# Mutating a minibinder against a ferredoxin subunit

The target is the ferredoxin subunit of a non-heme iron oxygenase.

Target sequence: MEPIAVAKVREIPPGHARVVVVAGRPVAVFNVDGTFYATDNTCLHRAGPIGEGFLEGDVITCPMHGWQYDVKSGQSFMNPAARLRTYRVLVEGDDVKIVP

Starting binder sequence: LEKTLERLRELLKKYGMEDEYEEMVRKFRAVVAIKDEAELQRKKKEFFRESLRAILAKMLERGISDEDSFEFFKLMNELKSYLERVAEEIRRQ

This is the structural model for those sequences.
């Protein structure tokens, strides 16, 4: 499982998210105060693009119906049984890399 | 900035929310005018939390389309980026 470079660190400033493609799947990448996290980008409610939403702290709000997730764990605040897959994120130099 | 605000006005007017737009812009401009970085960061967080909760909830109640919801979030992220640049300029003095 080789890490895949998906963005430059500068492209995802603190407090922002970006949607990238990892092994053919959309993945949302979040910069939380200098620490990067990543989840599947497909909202579990109605498949909205999570990384196009609004990040505040470690909570992302999906832009379709306002479902909220903890970006560190993938846990939905709206449904305790719903959890997004998370990915390991590595920062090497200026590269943000994701382990598929 | 002015293009982002005009797009927000058009969007909120479409859903009958011009009064909410005017209040949001007044609050936003007040945050832009803050000269103390710590206060600006605090008011920035408060502004976005209030705007997302109040405005999005009402637009959803009024049947916002998926495309318009995506546009709203895009525009809100543009406002966030603008305030981050203002904060950076304060730090650079």
């Amino acid at each position: 499982m080789e890490p895949i470079a998906v963005a430059k660190v500068r492209e995802i400033p603190p407090g922002h998210a970006r949607v990238v493609v990892v092994a053919g799947r959309p993945v949302a990448v979040f910069n939380v105060d200098g620490t990067f996290y990543a989840t599947d980008n497909t909202c579990l409610h109605r498949a909205g693009p999570i990384g196009e939403g609004f990040l505040e702290g470690d909570v992302i709000t999906c832009p379709m119906h306002g479902w909220q997730y903890d970006v560190k764990s993938g846990q939905s605040f709206m449904n305790p049984a719903a959890r997004l897959r998370t990915y390991r994120v590595l920062v090497e130099g200026d590269d943000v890399k994701i382990v598929p | 900035l002015e293009k982002t605000l005009e797009r927000l006005r058009e969007l909120l007017k479409k859903y009958g929310m011009e009064d909410e737009y005017e209040e949001m812009v007044r609050k936003f401009r007040a945050v832009v005018a803050i000269k103390d970085e710590a206060e600006l960061q605090r008011k920035k967080k408060e502004f976005f939390r209030e705007s997302l909760r109040a405005i999005l909830a009402k637009m959803l109640e009024r049947g916002i389309s998926d495309e318009d919801s995506f546009e709203f979030f895009k525009l809100m992220n543009e406002l966030k980026s603008y305030l981050e640049r203002v904060a950076e300029e304060i730090r650079r003095q």

Every structure and outcome here comes from computation, not from measurement.

## Helix 4 and the target's proline and methionine loops

What does Phe70Leu, in helix 4 of the binder, do to the starting design?

The mutation is predicted to be strongly beneficial, and this design becomes the baseline on which the next round builds. Leucine rests against the same target residues as phenylalanine, Pro49, Pro63 and Met64, and the binder's Asp66 now also meets Met64. Since position 70 keeps its partners, the gain may come from fit, with a smaller aliphatic side chain settling more easily among these nonpolar loop residues.

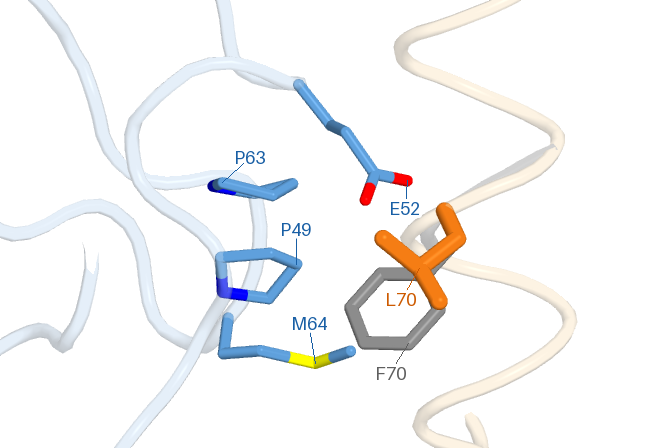
Phe70Leu beside target Pro49, Glu52, Pro63 and Met64, with the old side chain in gray, the new one in orange and target residues in blue. Here and below, any dashes link polar atoms that lie close in one sampled model; some don't hold up in repeat predictions, and the text doesn't count them.

What happens when Phe48Leu in helix 3 is paired with Asp66Phe in helix 4?

The pair is predicted to be neutral, so the baseline stays. Leu48 keeps the contact with target Phe54, Phe66 reaches target Pro49 as well as Met64, and binder Arg49 comes against target Glu56. However, binder Leu70 loses Pro49 and Met64, so the new ring may simply take over surface that was already covered.

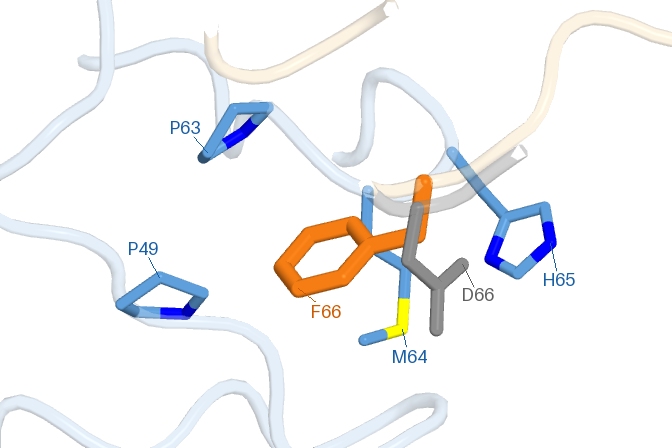
Asp66Phe with target Pro49, Pro63, Met64 and His65.

## Helix 3 opposite the target's Phe54

How does the binder fare with Lys45Arg and Leu52Ser, both in helix 3?

The calculation disfavors them. Position 45 only grazes target Glu56 with either side chain. Leu52 lies against target Phe54, whereas serine hardly reaches it, and binder Phe73 loses a contact with target Cys62. Less nonpolar cover on Phe54 is a plausible cause, though this round cannot separate the mutations.

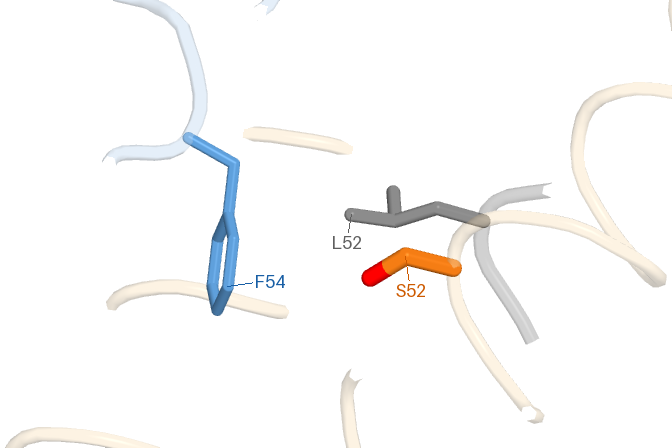
Leu52Ser with target Phe54.

And Leu52Thr on its own?

This is predicted to be deleterious, and Leu52 stays. Like serine, threonine scarcely meets target Phe54, and binder Phe73 again parts from target Cys62. Together, the two rounds suggest that a short, polar side chain cannot replace leucine against this aromatic ring.

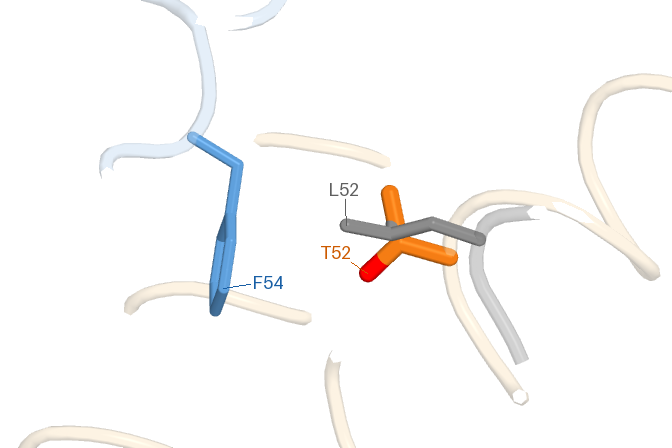
Leu52Thr with target Phe54.

## Helix 4 along the target's backbone and His16

What comes of making Asn77Asp and Lys80Arg together in helix 4?

The combination is strongly disfavored. In the baseline, Asn77 hydrogen-bonds to the backbone of target Gly53, and Lys80 to that of target Gly15 and Leu55. Both also lie against target Phe54, and Lys80 against target His16. The mutant cannot be placed reliably on the target, so there are no new contacts to interpret. Aspartate lacks asparagine's side-chain hydrogen-bond donor, and arginine has a broader tip than lysine; either change could upset these backbone bonds.

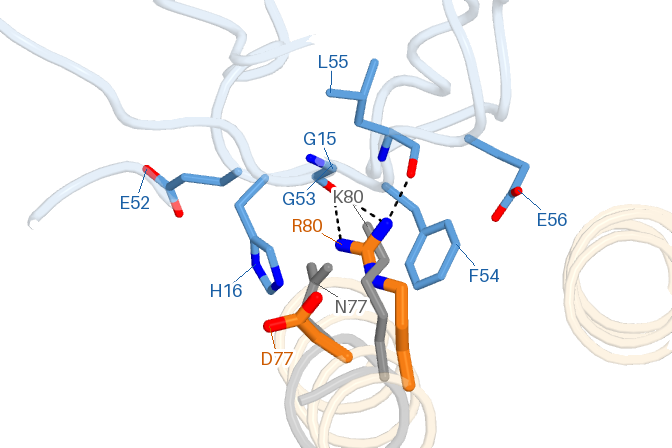
Asn77Asp and Lys80Arg with target Gly15, His16 and Glu52 through Glu56.

How does Asn77Arg compare with the baseline?

It is predicted to be neutral and is not carried forward. Arginine keeps the bond to the backbone of target Gly53, adds one to that of Glu52, and leans on Glu52 instead of Phe54. A much longer side chain thus seems acceptable here if it can still donate a hydrogen bond.

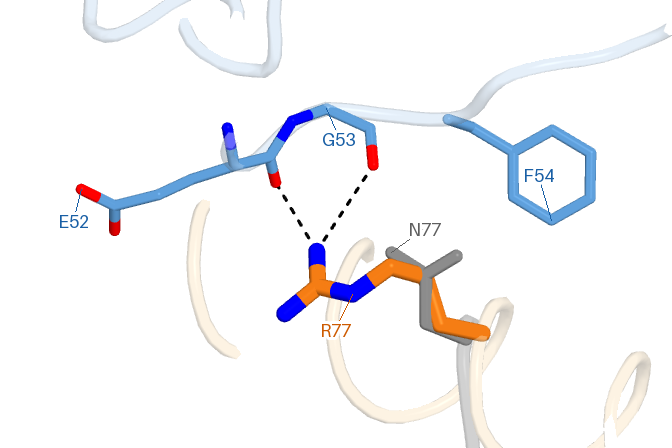
Asn77Arg with target Glu52, Gly53 and Phe54.

What about Asn77Val?

The calculation disfavors it by a wide margin. Valine still touches target Phe54, but its side chain cannot bond to Gly53. Arginine gives up the ring contact and keeps the bond at no evident cost, so the backbone bond appears to be the main job of binder position 77.

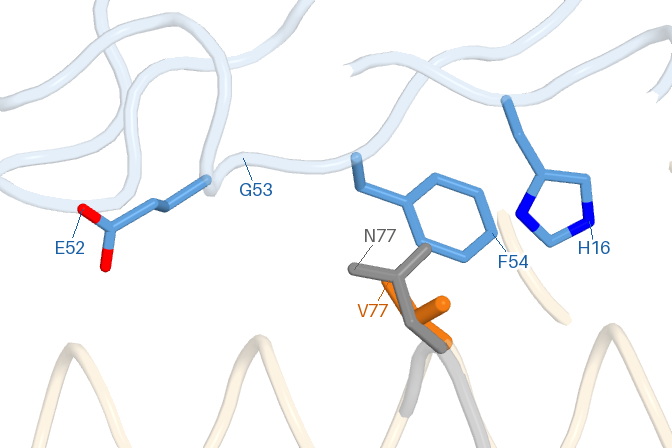
Asn77Val with target His16, Glu52, Gly53 and Phe54.

What is the effect of Glu84Asp, farther along helix 4?

It is predicted to be beneficial, and Asp84 joins Leu70 in the baseline. Glutamate both hydrogen-bonds to target His16 and presses against it, while aspartate keeps only the bond. The shorter acid may make that bond with less flexibility to give up, although the contacts alone do not explain the gain.

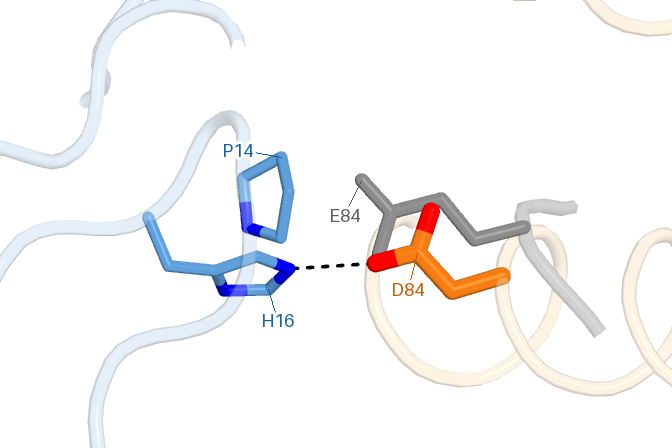
Glu84Asp with target Pro14 and His16.

## The target's Glu56 edge and nonpolar loops

Where do Arg49Lys and Ser51Asn, in helix 3, take the design?

The calculation favors the pair, and both enter the baseline. Position 49 only brushes target Glu56 before and after, and position 51 has no lasting target contact as either residue. The visible change is at binder Arg53, which now lies against target Gln68 and hydrogen-bonds to it. The benefit may therefore be indirect, perhaps through a small adjustment of helix 3.

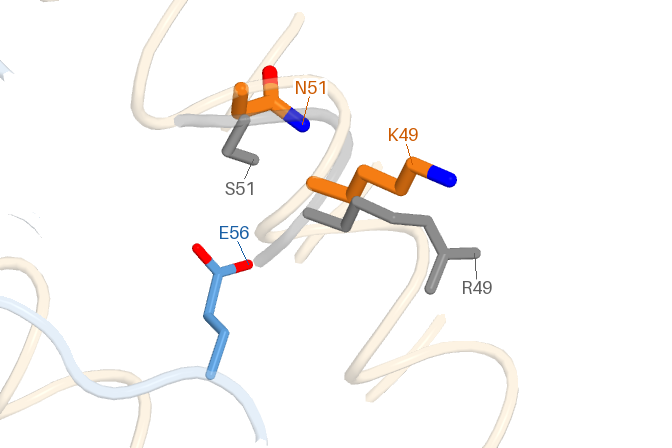
Arg49Lys and Ser51Asn with target Glu56.

What if Lys49Arg and Leu70Phe restore two of the binder's starting residues?

This round is predicted to be deleterious. Arg49, like lysine, makes only glancing contact with target Glu56. Phe70 sits against target Glu52, leaving the Pro49, Pro63 and Met64 patch that leucine covers. That shift is the likelier cause, given the earlier preference for leucine.

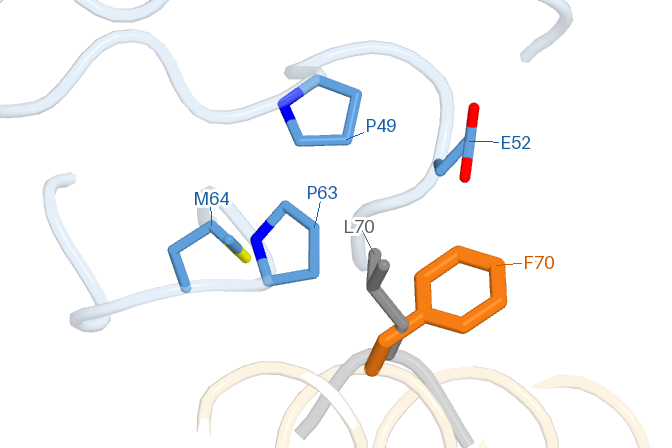
Leu70Phe with target Pro49, Glu52, Pro63 and Met64.

How does the design respond to Leu70Ala?

The mutation is disfavored by the calculation. Alanine gives up target Pro49, Pro63 and Met64 and finds no consistent partner in their place. A methyl group is presumably too short to reach the patch from helix 4.

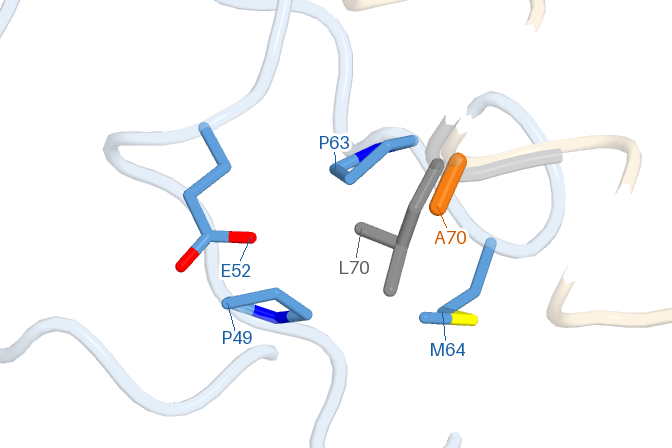
Leu70Ala with target Pro49, Glu52, Pro63 and Met64.

What does Lys49Arg do alone?

Its predicted effect is neutral, and the baseline keeps Lys49. Either side chain merely skims target Glu56. This points to Leu70Phe as the source of the loss when the two are combined. It also suggests that Ser51Asn matters more than Arg49Lys in their joint gain.

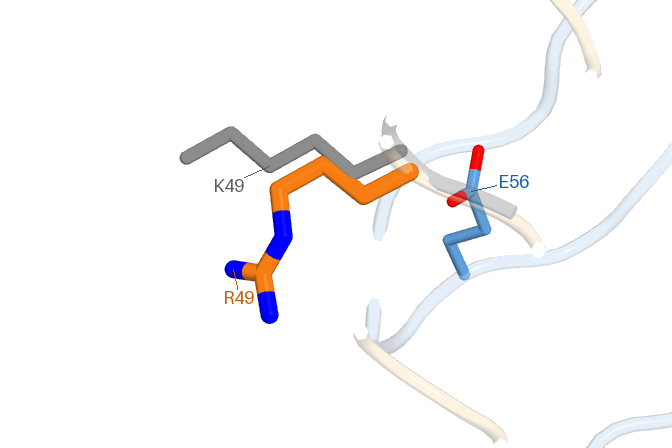
Lys49Arg with target Glu56.

And how does Leu70Trp fare?

It is predicted to be strongly deleterious. Tryptophan meets target Pro49, Pro63 and Met64 just as leucine does, so the list of partners does not explain the result. With alanine and phenylalanine also trailing leucine, the likely lesson concerns size and shape: the side chain must reach the patch, but a bulky ring may hinder the seating of the helix.

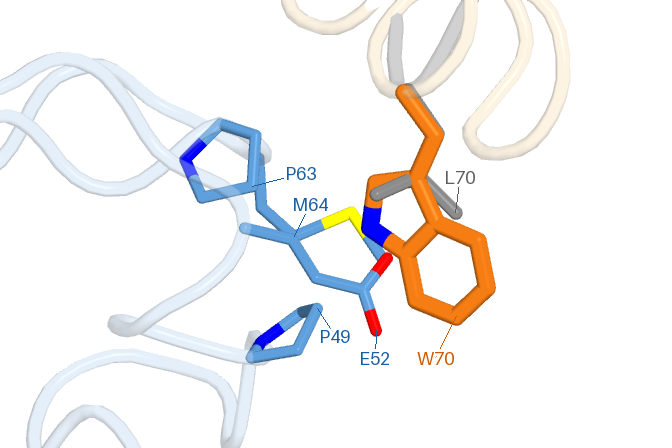
Leu70Trp with target Pro49, Glu52, Pro63 and Met64.

## Around the target's His65 loop and Phe54

What follows from Leu56Val and Leu60Phe in helix 3?

The calculation disfavors this pair. Val56 loses leucine's faint contact with target His65 and Gly66, while Phe60 spreads from His65 onto Met64 and Gly66. Elsewhere, binder Arg53 no longer lies against target Gln68, nor binder Phe73 against target Cys62. The local gain may come at the expense of neighboring contacts, though neither mutation can be singled out.

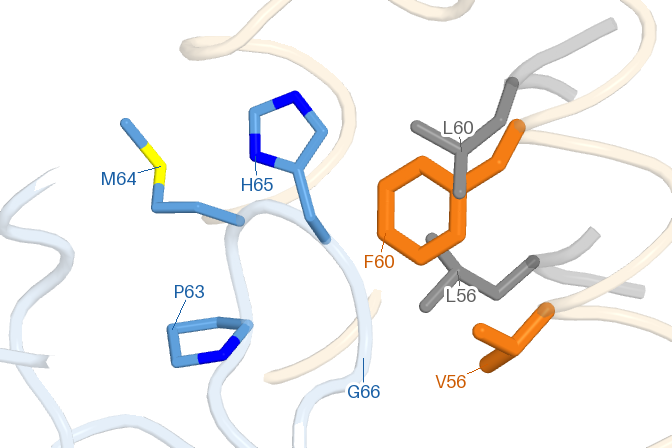
Leu56Val and Leu60Phe with target Pro63, Met64, His65 and Gly66.

How does Met76Tyr, in helix 4, turn out?

It is predicted to be deleterious. Both side chains rest on target Phe54, but with tyrosine the close fit of binder Arg53 to target Gln68 and of binder Phe73 to target Cys62 is lost. A rigid ring may nudge the binder out of position where flexible methionine can adapt.

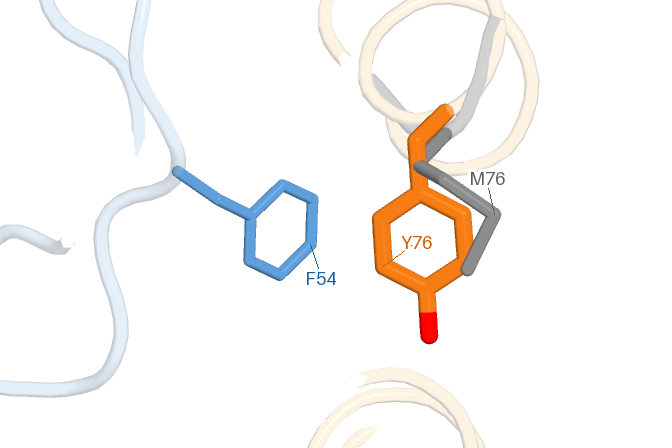
Met76Tyr with target Phe54.

What do Phe48Ile in helix 3 and Ser69Ala in helix 4 do together?

They are strongly disfavored, leaving the baseline unchanged. Ile48 keeps target Phe54 and adds Glu56, and binder Leu70 picks up target Glu52. Alanine, however, lacks the hydroxyl with which Ser69 bonds to the backbone of target Pro63, and it hardly reaches that residue. The missing bond is a plausible cause, but neither mutation is tested alone.

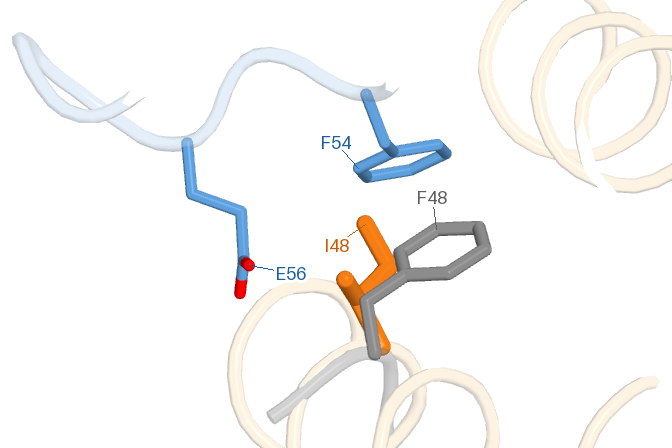
Phe48Ile with target Phe54 and Glu56.

## The whole interface

The best design carries Arg49Lys, Ser51Asn, Phe70Leu and Glu84Asp, and the calculation strongly favors it over the start. Its interface is predicted with confidence.

Final binder sequence: LEKTLERLRELLKKYGMEDEYEEMVRKFRAVVAIKDEAELQRKKKEFFKENLRAILAKMLERGISDEDSLEFFKLMNELKSYLDRVAEEIRRQ

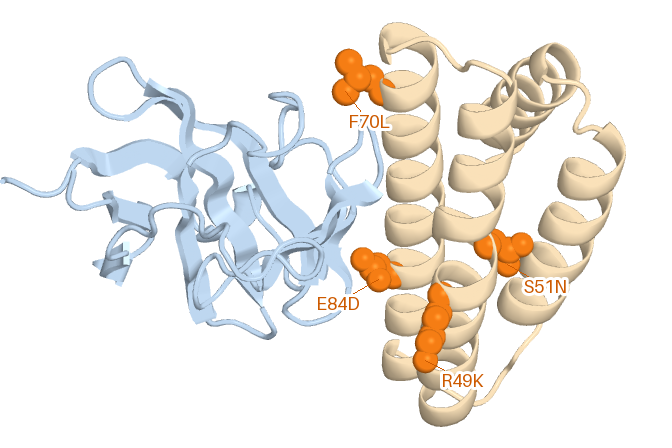
The final complex, with the target in pale blue, the binder in pale orange and the side chains that differ from the start as orange spheres.

So what does this target want from a binder?

The predictions favor closely fitted nonpolar cover in two places. Target Phe54 is surrounded by binder Phe48, Leu52, Phe73 and Met76, with Phe73, which is never mutated, also spanning target Gly53 and Thr61 through Pro63. The target's Pro49, Pro63 and Met64 patch prefers a medium-sized aliphatic residue at binder position 70, where leucine is the best of those tried. Nearby, binder Asp66 meets target Met64 and binder Leu60 covers target His65.

They also favor hydrogen-bond donors facing the target's backbone. The clearest case is binder position 77, where asparagine or arginine bonds to target Gly53. Binder Ser69 and Lys80 appear to play similar roles, though that evidence comes from paired mutations. A short acid at position 84 suits target His16, and binder Arg53 bonds to target Gln68, possibly with indirect help from binder Asn51. Position 49 accepts lysine or arginine.

The predictions argue against short polar residues at binder position 52, alanine or aromatic rings at 70, tyrosine at 76 and any side chain at 77 that cannot donate a hydrogen bond. Extra contacts from a larger residue, as in the designs carrying Phe60 or Phe66, bring no predicted benefit when existing contacts are lost alongside them.